A nanobody against ribosomal silencing factor RsfS

The starting design is a nanobody that sits against ribosomal silencing factor RsfS with all three of its CDR loops in contact. Every structure and binding outcome here comes from computational prediction, and none from measurement.

Target sequence: MTVEQMVKVIYDAIDDKLGKDISIIKVGEVSSLCDYFVIATAGSQRQVKAIADNVEDELTKLEIESRGKEGYETQEWILLDFGDIMVHVFNEENRAYYNLEKMWKDAPYVDVDTLA

Starting nanobody: EVQLVESGGGLVQPGGSLRLSCAASGFYFIFSTLSWVRQAPGKGLEWIGRIDLDGDTDYNPSLKSLVTISRDNSKNTLYLQMNSLRAEDTATYYCAKPKGPSPDGSYDVGELAYWGQGTTVTVSS

Predicted starting complex, target first:
């Protein structure tokens, strides 16, 4: 499974739980941190957790486990680290406040429909 | 496990300068807000300041002219630069972080979940 195929699975898992403002940023163009960020917004702490859980559940079906995660205690910003892909699920306030897209503004956005 | 290890403390003369370091591991440093706190002998905890993900800093107004917080994300290291040190700056200095990648904007020392063991600075002739 390619990294781009994993991004598509993650995107679909977020969308299945009605995540909104889903952004895919190719951070690998500008950083050695990882290849992609997938960033989403949820309307409540409960939905933040539900999205993050579904992302993990869908990747577990493919025998892929996160190698690290943070934010489950507060459910205001959950980070899931899958190595080449980092997933960030925010509530609305933290999405606007921390604005990760601005911090990585030199990295290109990716349209999910172009992923092979 | 989260680890924060302060270093660089020691004896310094009044009017002198000192740079403290905090080596971090076990969490995603680049996504974390980080704070410095100090405790003078026999006193309570005093918040010094914090640095956000993008490098924005906020300081205790009473200490703002004496300190500068910076971070080096490539080394997972937090710094505290102190200048014009006085005897009342004698304290144990701690770096600390909240739970999760970042707190909801709290400046209260009670919101800091992980602490280093501290490094002692003594300002004396």
């Amino acid at each position: 499974m390619t990294v781009e195929q994993m991004v598509k699975v993650i995107y679909d898992a977020i969308d299945d739980k009605l995540g909104k403002d889903i952004s895919i940023i190719k951070v690998g163009e500008v950083s050695s941190l990882c290849d992609y960020f997938v960033i989403a917004t949820a309307g409540s702490q409960r939905q933040v957790k539900a999205i993050a859980d579904n992302v993990e559940d869908e990747l577990t079906k493919l025998e892929i486990e996160s190698r690290g995660k943070e934010g489950y205690e507060t459910q205001e910003w959950i980070l899931l680290d899958f190595g080449d892909i980092m997933v960030h699920v925010f509530n609305e306030e933290n999405r606007a406040y921390y604005n990760l897209e601005k911090m990585w503004k030199d990295a290109p956005y990716v349209d999910v429909d172009t992923l092979a | 496990e989260v680890q924060l290890v302060e270093s660089g403390g020691g004896l310094v003369q009044p009017g002198g300068s000192l740079r403290l370091s905090c080596a971090a591991s076990g969490f995603y440093f680049i996504f974390s807000t980080l704070s410095w706190v100090r405790q003078a002998p026999g006193k309570g905890l005093e918040w010094i300041g914090r640095i956000d993900l993008d490098g924005d800093t906020d300081y205790n107004p009473s200490l703002k002219s004496l300190v500068t917080i910076s971070r080096d994300n490539s080394k997972n290291t937090l710094y505290l630069q102190m200048n014009s040190l006085r005897a009342e700056d004698t304290a144990t200095y701690y770096c600390a972080k909240p739970k999760g990648p970042s707190p909801d904007g709290s400046y209260d020392v009670g919101e800091l979940a992980y602490w280093g063991q501290g490094t002692t600075v003594t300002v004396s002739s």

Numbering is sequential along each chain, not by an antibody scheme. In the binder's CDR1, Tyr28 and Phe31 lie on the target's strands, and Ile30 meets target Leu33. In CDR2, Leu53 and Asp54 rest against the target's helical Met103, while Arg50 hydrogen bonds to target Tyr97. CDR3 places Lys99 against target Glu73, Pro101 against target Glu70 and Trp77, and Pro103 beside target Tyr98. Each design is made from the current lead and compared with it, beginning with this one.

The sequence containing F27K+S102F is predicted to bind the target far more loosely. Binder Phe27 only grazes target Glu70, whereas Lys27 forms a salt bridge with target Asp81 and leans on Met86. Both also contact binder Tyr28, which loses its backbone hydrogen bond to target Glu70, so the lysine may disturb its neighbour. Binder Phe102, like the serine, makes little contact.

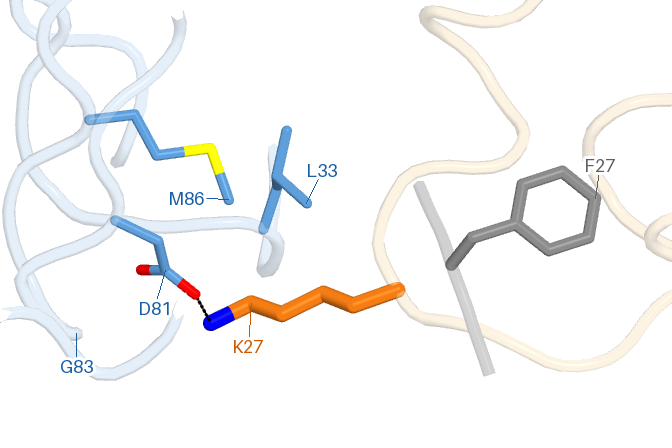
F27K near target Asp81 and Met86, with the old binder overlaid on the new pose, the old side chain gray, the new one orange and target residues blue. Throughout, dashed lines are the polar contacts of just the one model drawn; the discussion ignores those that don't recur across predictions.

If the binder is given Y28M, it is expected to bind far worse. Tyr28 covers target Gly68, Glu70, Leu79, Asp81 and Met86, and hydrogen bonds to Asp81. Methionine keeps the backbone bond to Glu70 and the hydrophobic contacts, but loses Gly68 and Asp81. This single swap suggests that the site needs more than a greasy side chain.

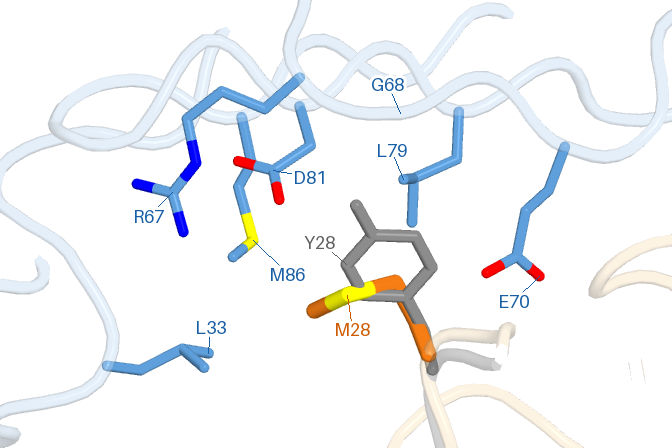
Y28M among target Gly68, Glu70, Leu79, Asp81 and Met86.

If the binder undergoes Y28G+G100F, its complex is predicted to form far less readily. Glycine removes the tyrosine's ring and hydroxyl, while phenylalanine adds bulk where binder Gly100 skims target Glu70 and Gly71. No reliable pose emerges, and either swap could be responsible.

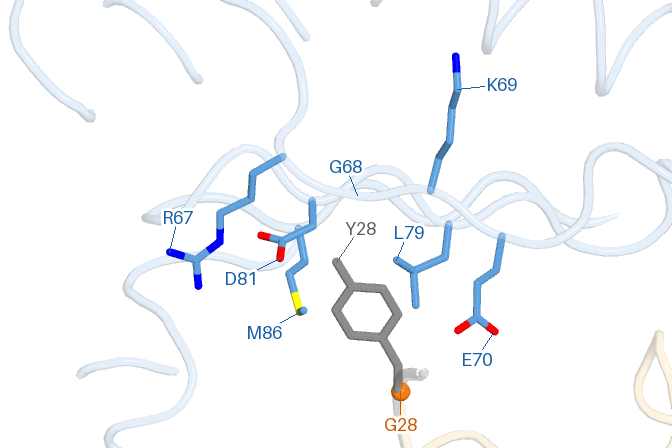
Y28G overlaid on the earlier pose, near target Glu70, Leu79 and Asp81.

The Y28I+F31V variant loses a great deal of predicted affinity. In the lead, binder Phe31 nestles among target Phe37, Trp77, Leu79, Met86, His88 and Trp104. Two smaller, branched side chains probably cannot cover what the two rings do, though the variant's placement is too uncertain to show this.

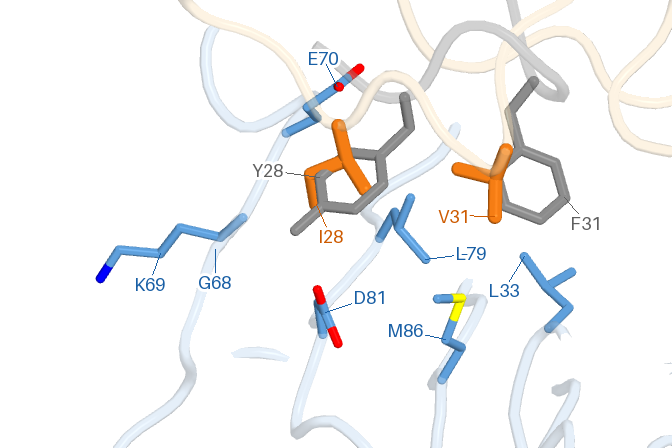
Y28I+F31V with target Leu33, Glu70, Leu79, Asp81 and Met86.

The sequence containing Y28V+I30L is computed to bind far more loosely, and its contacts cannot be assigned with confidence. Leucine is a mild change for binder Ile30, which touches target Leu33. Valine has neither the reach nor the hydroxyl of Tyr28, making it the likelier cause.

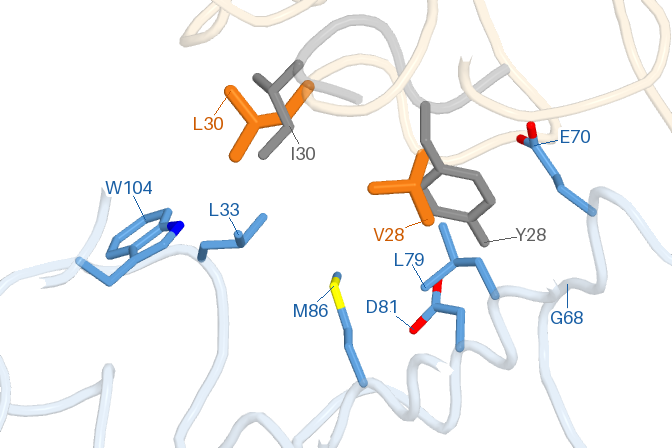
Y28V+I30L with target Leu33, Leu79, Asp81 and Trp104.

Given P101Y+S102L, the binder is predicted to bind far worse. Its Pro101 fits against target Glu70 and Trp77, while Ser102 brushes target Trp77 and Tyr98. Enlarging both and removing proline's backbone constraint may distort CDR3, but there is no dependable pose to confirm it.

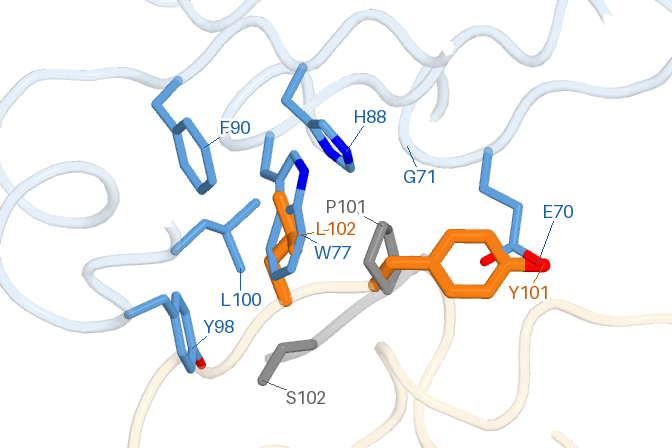
P101Y+S102L overlaid on the earlier pose, near target Glu70, Trp77 and Tyr98.

If the binder undergoes P103G, its complex is expected to form about as readily. Pro103 makes a backbone hydrogen bond to target Tyr98, whereas glycine only grazes Tyr98 and Glu76. Neither the ring nor that bond seems essential here. The current lead stays.

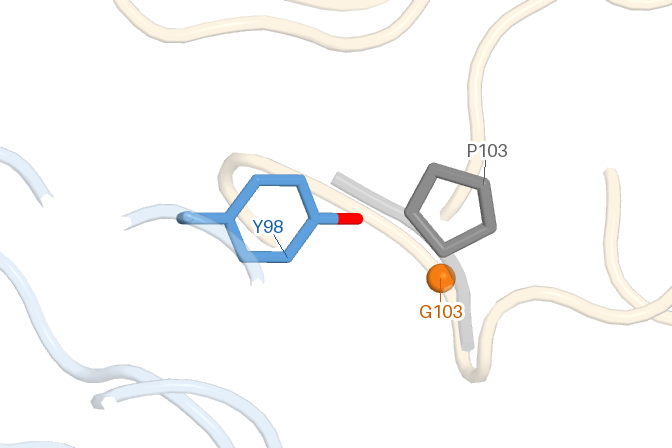
P103G beside target Tyr98.

The S102T variant roughly keeps its predicted affinity. Threonine's extra methyl group turns a glancing contact with target Trp77 and Tyr98 into closer packing. The added contact brings no evident benefit, and the swap is not kept.

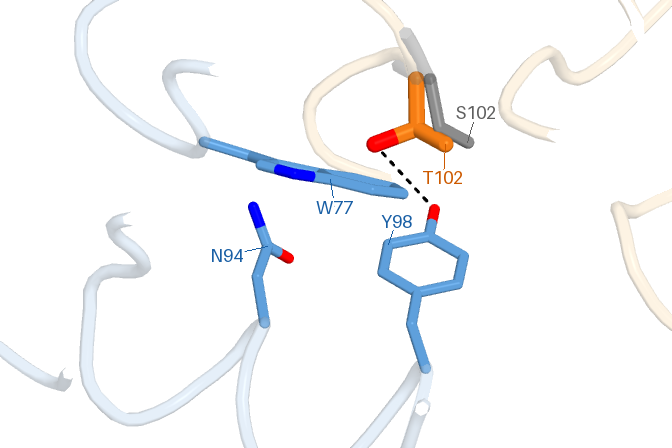
S102T with target Trp77, Asn94 and Tyr98.

The sequence containing F27Y+S102D is modelled as binding more loosely. Binder Tyr27 skims target Glu70 just as phenylalanine does, while Asp102 loses serine's light touch on target Trp77 and Tyr98. A carboxylate may be unwelcome beside those rings, although such small contact changes explain little.

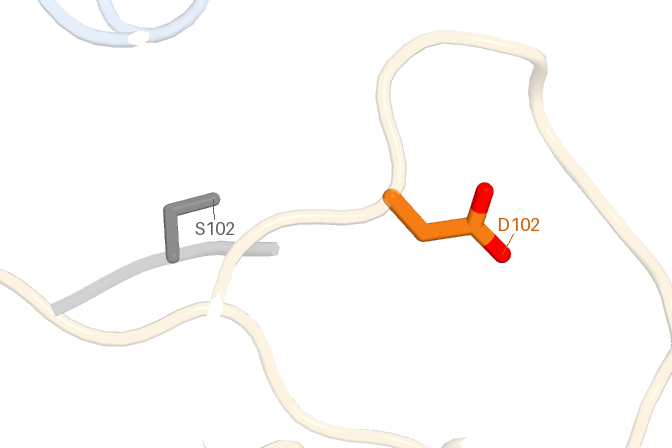
S102D with the old binder overlaid on the new pose and no target residue close enough to draw.

If the binder is given F27N+P101S, the prediction is far worse binding, with no trustworthy pose. Serine gives up the rigid ring that rests on target Glu70 and Trp77. Binder Phe27 has little target contact to lose, but it may support CDR1, so the blame cannot be divided.

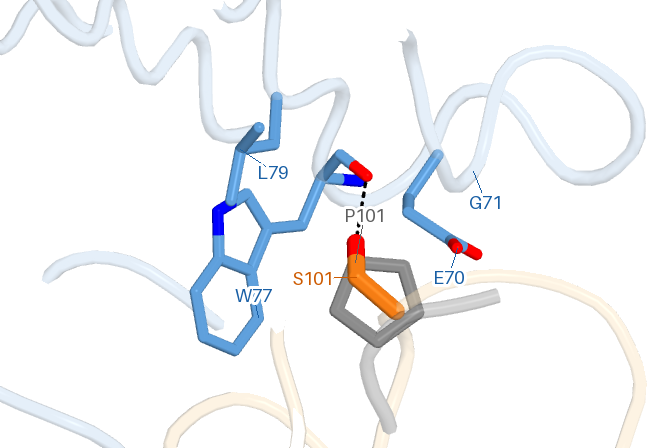
P101S with target Glu70, Gly71, Trp77 and Leu79.

After F27N+D104K, the complex is predicted to form less readily. Binder Asp104 sits near the like charge of target Glu76, whereas lysine forms a salt bridge with target Glu93, lies against Tyr97 and makes a backbone hydrogen bond to Tyr98. However, binder Asn27 has no steady contact, and Tyr28 loses its backbone bond to target Glu70 and its packing against Met86. The losses in CDR1 may outweigh the gains in CDR3.

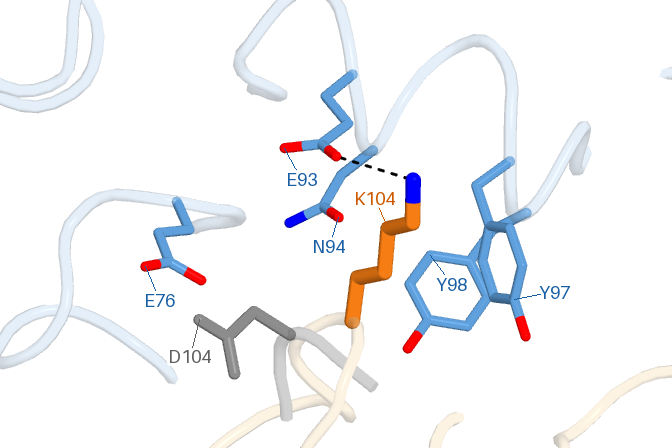
D104K with target Glu76, Glu93, Tyr97 and Tyr98.

The L53I+K99R variant gains predicted affinity and becomes the current lead, so both swaps carry forward. Binder Ile53 meets the same target residues as leucine: Trp77, Tyr98 and Met103. Arg99 keeps lysine's packing against target Glu73 and adds a salt bridge, for which its broad guanidinium group is well suited. That bridge is a plausible reason, but neither swap is tested alone.

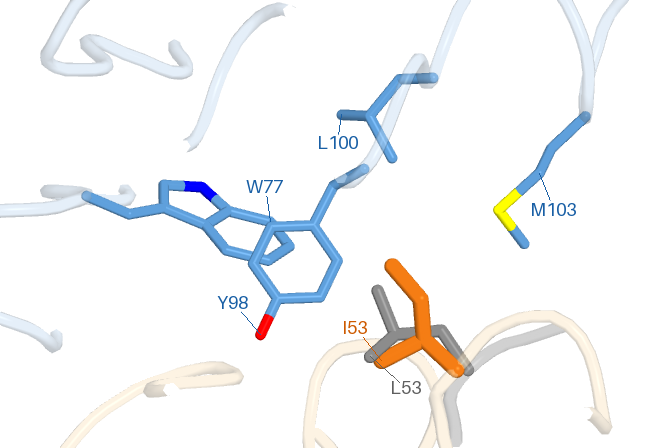
L53I with target Trp77, Tyr98, Leu100 and Met103.

The sequence containing D52Q+P103G is predicted to bind more tightly, and both swaps join the current lead. Binder Gln52 retains aspartate's hydrogen bond to target Tyr97 without the charge. Pro103 only brushes target Glu76 and Tyr98 in the preceding lead, while Gly103 makes a backbone hydrogen bond to Tyr98. Binder Ile30 and Phe31 also pick up contact with target Trp104, and binder Gly100 bonds backbone to backbone with target Gly71, suggesting that the loops resettle. Since P103G alone is neutral in the starting design, the gain may depend on Gln52 or on the combination of swaps.

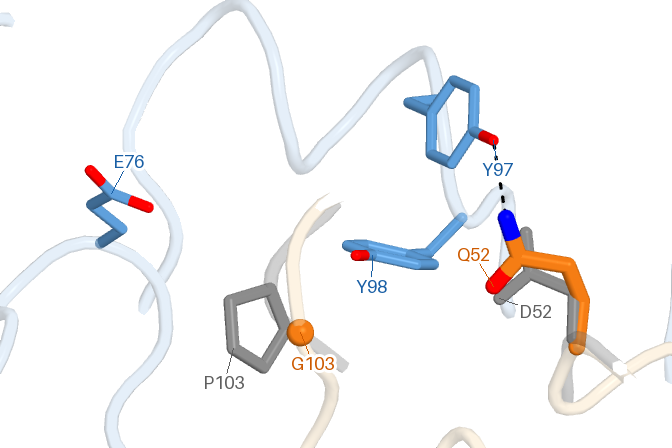
D52Q+P103G with target Glu76, Tyr97 and Tyr98.

If the binder is given F31D+G100Q, it is expected to bind far worse. Aspartate would bury a charge in the largely hydrophobic pocket that Phe31 fills, and glutamine may hinder the close backbone approach of Gly100 to target Gly71. Both explanations are inferences, since the variant has no reliable placement.

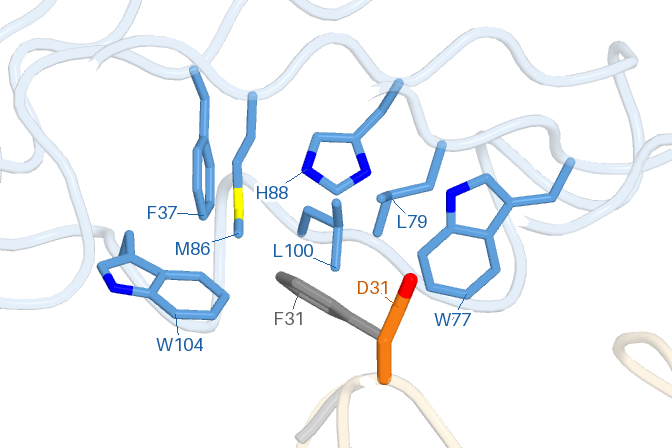
F31D overlaid on the earlier pose, among target Phe37, Trp77, Leu79, His88 and Trp104.

If the binder undergoes Y28F+G103Y, its complex is computed to form far less readily. Phe28 still lies on target Glu70, Leu79 and Asp81, but loses Gly68, Met86 and the hydrogen bond to Asp81. Binder Tyr103 keeps the backbone bond to target Tyr98, while binder Gly100 loses its bond to target Gly71. The missing hydroxyl echoes Y28M, although bulk at position 103 may also contribute.

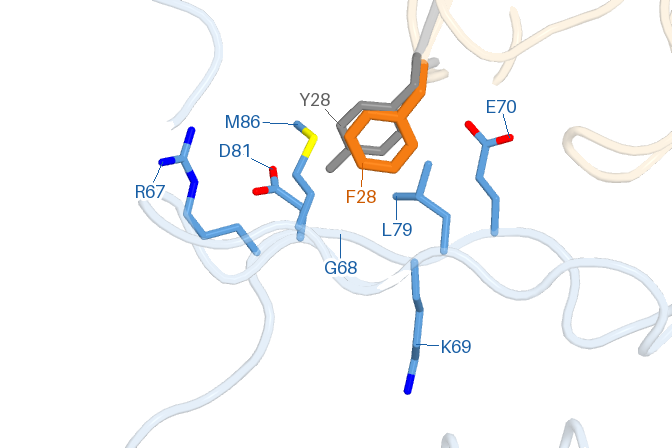
Y28F with target Gly68, Glu70, Leu79, Asp81 and Met86.

The D54L+P101R variant suffers a large loss of predicted affinity, and its pose is uncertain. Leucine replaces the aspartate lying against target Met103, and a long, charged arginine replaces the compact proline on target Glu70 and Trp77. All three designs lacking Pro101 fare far worse, which suggests that it matters, though each carries a second swap.

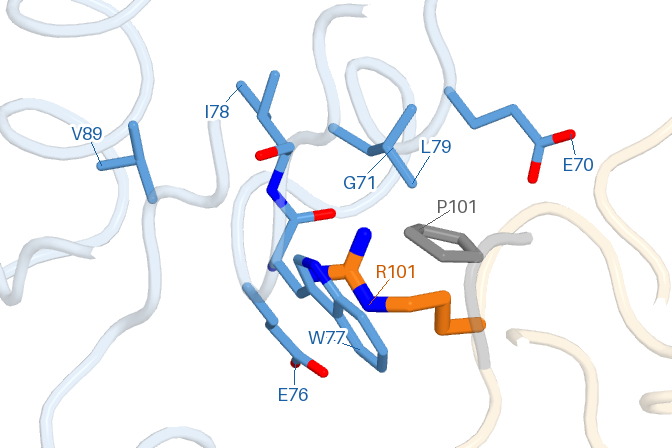
P101R overlaid on the earlier pose, near target Glu70, Glu76 and Trp77.

The sequence containing S102G is predicted to bind more tightly and becomes the current lead. In the preceding lead, binder Ser102 rests against target Trp77 and Tyr98 and hydrogen bonds to Tyr98, yet glycine hardly reaches either. The contacts do not explain the gain. Glycine may let the loop adopt a less strained shape.

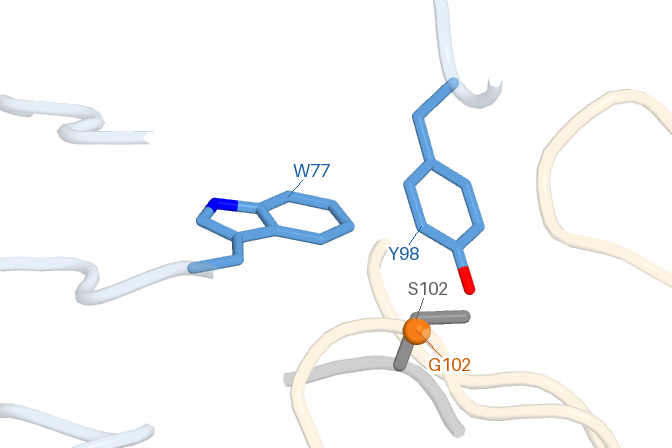
S102G beside target Trp77 and Tyr98.

The best design overall carries D52Q+L53I+K99R+S102G+P103G. It is predicted to bind far better than the start, and its interface is modelled with confidence.

Final nanobody: EVQLVESGGGLVQPGGSLRLSCAASGFYFIFSTLSWVRQAPGKGLEWIGRIQIDGDTDYNPSLKSLVTISRDNSKNTLYLQMNSLRAEDTATYYCAKPRGPGGDGSYDVGELAYWGQGTTVTVSS

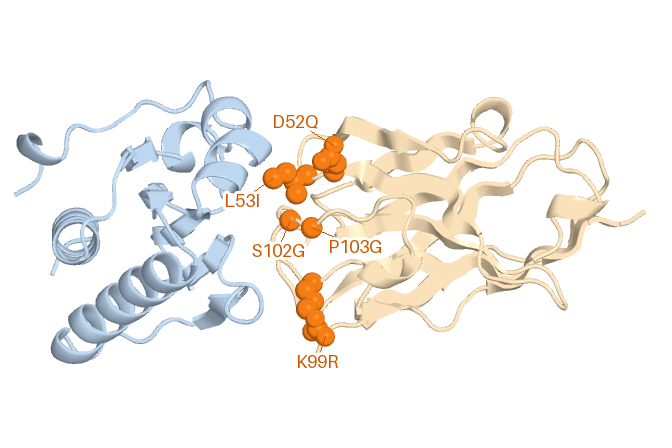
The final complex, with the target pale blue, the binder pale orange and the side chains that differ from the start as orange spheres.

Against RsfS, the predictions favor keeping two aromatic anchors in CDR1. Binder position 28 suits tyrosine, whose ring covers the target's strands while its hydroxyl reaches target Asp81. Position 31 suits phenylalanine, which fills the pocket around target Phe37, Trp77 and Leu79. In CDR2, they favor a hydrophobic residue such as Ile53 against target Trp77, Tyr98 and Met103, and a hydrogen bonding partner such as Gln52 for target Tyr97. In CDR3, they favor Arg99 opposite target Glu73, and a compact Pro101 on target Glu70 and Trp77, flanked by glycines at 100, 102 and 103. Of the retained swaps, only S102G shows a benefit on its own.

The predictions argue against shrinking the anchors, removing the hydroxyl at binder position 28, putting charge at 31, replacing Pro101 or crowding it with bulky neighbours. Every design that replaces Phe27 also fares worse, though always with another swap. New salt bridges appear to be a poor trade when Tyr28 loses contacts in exchange.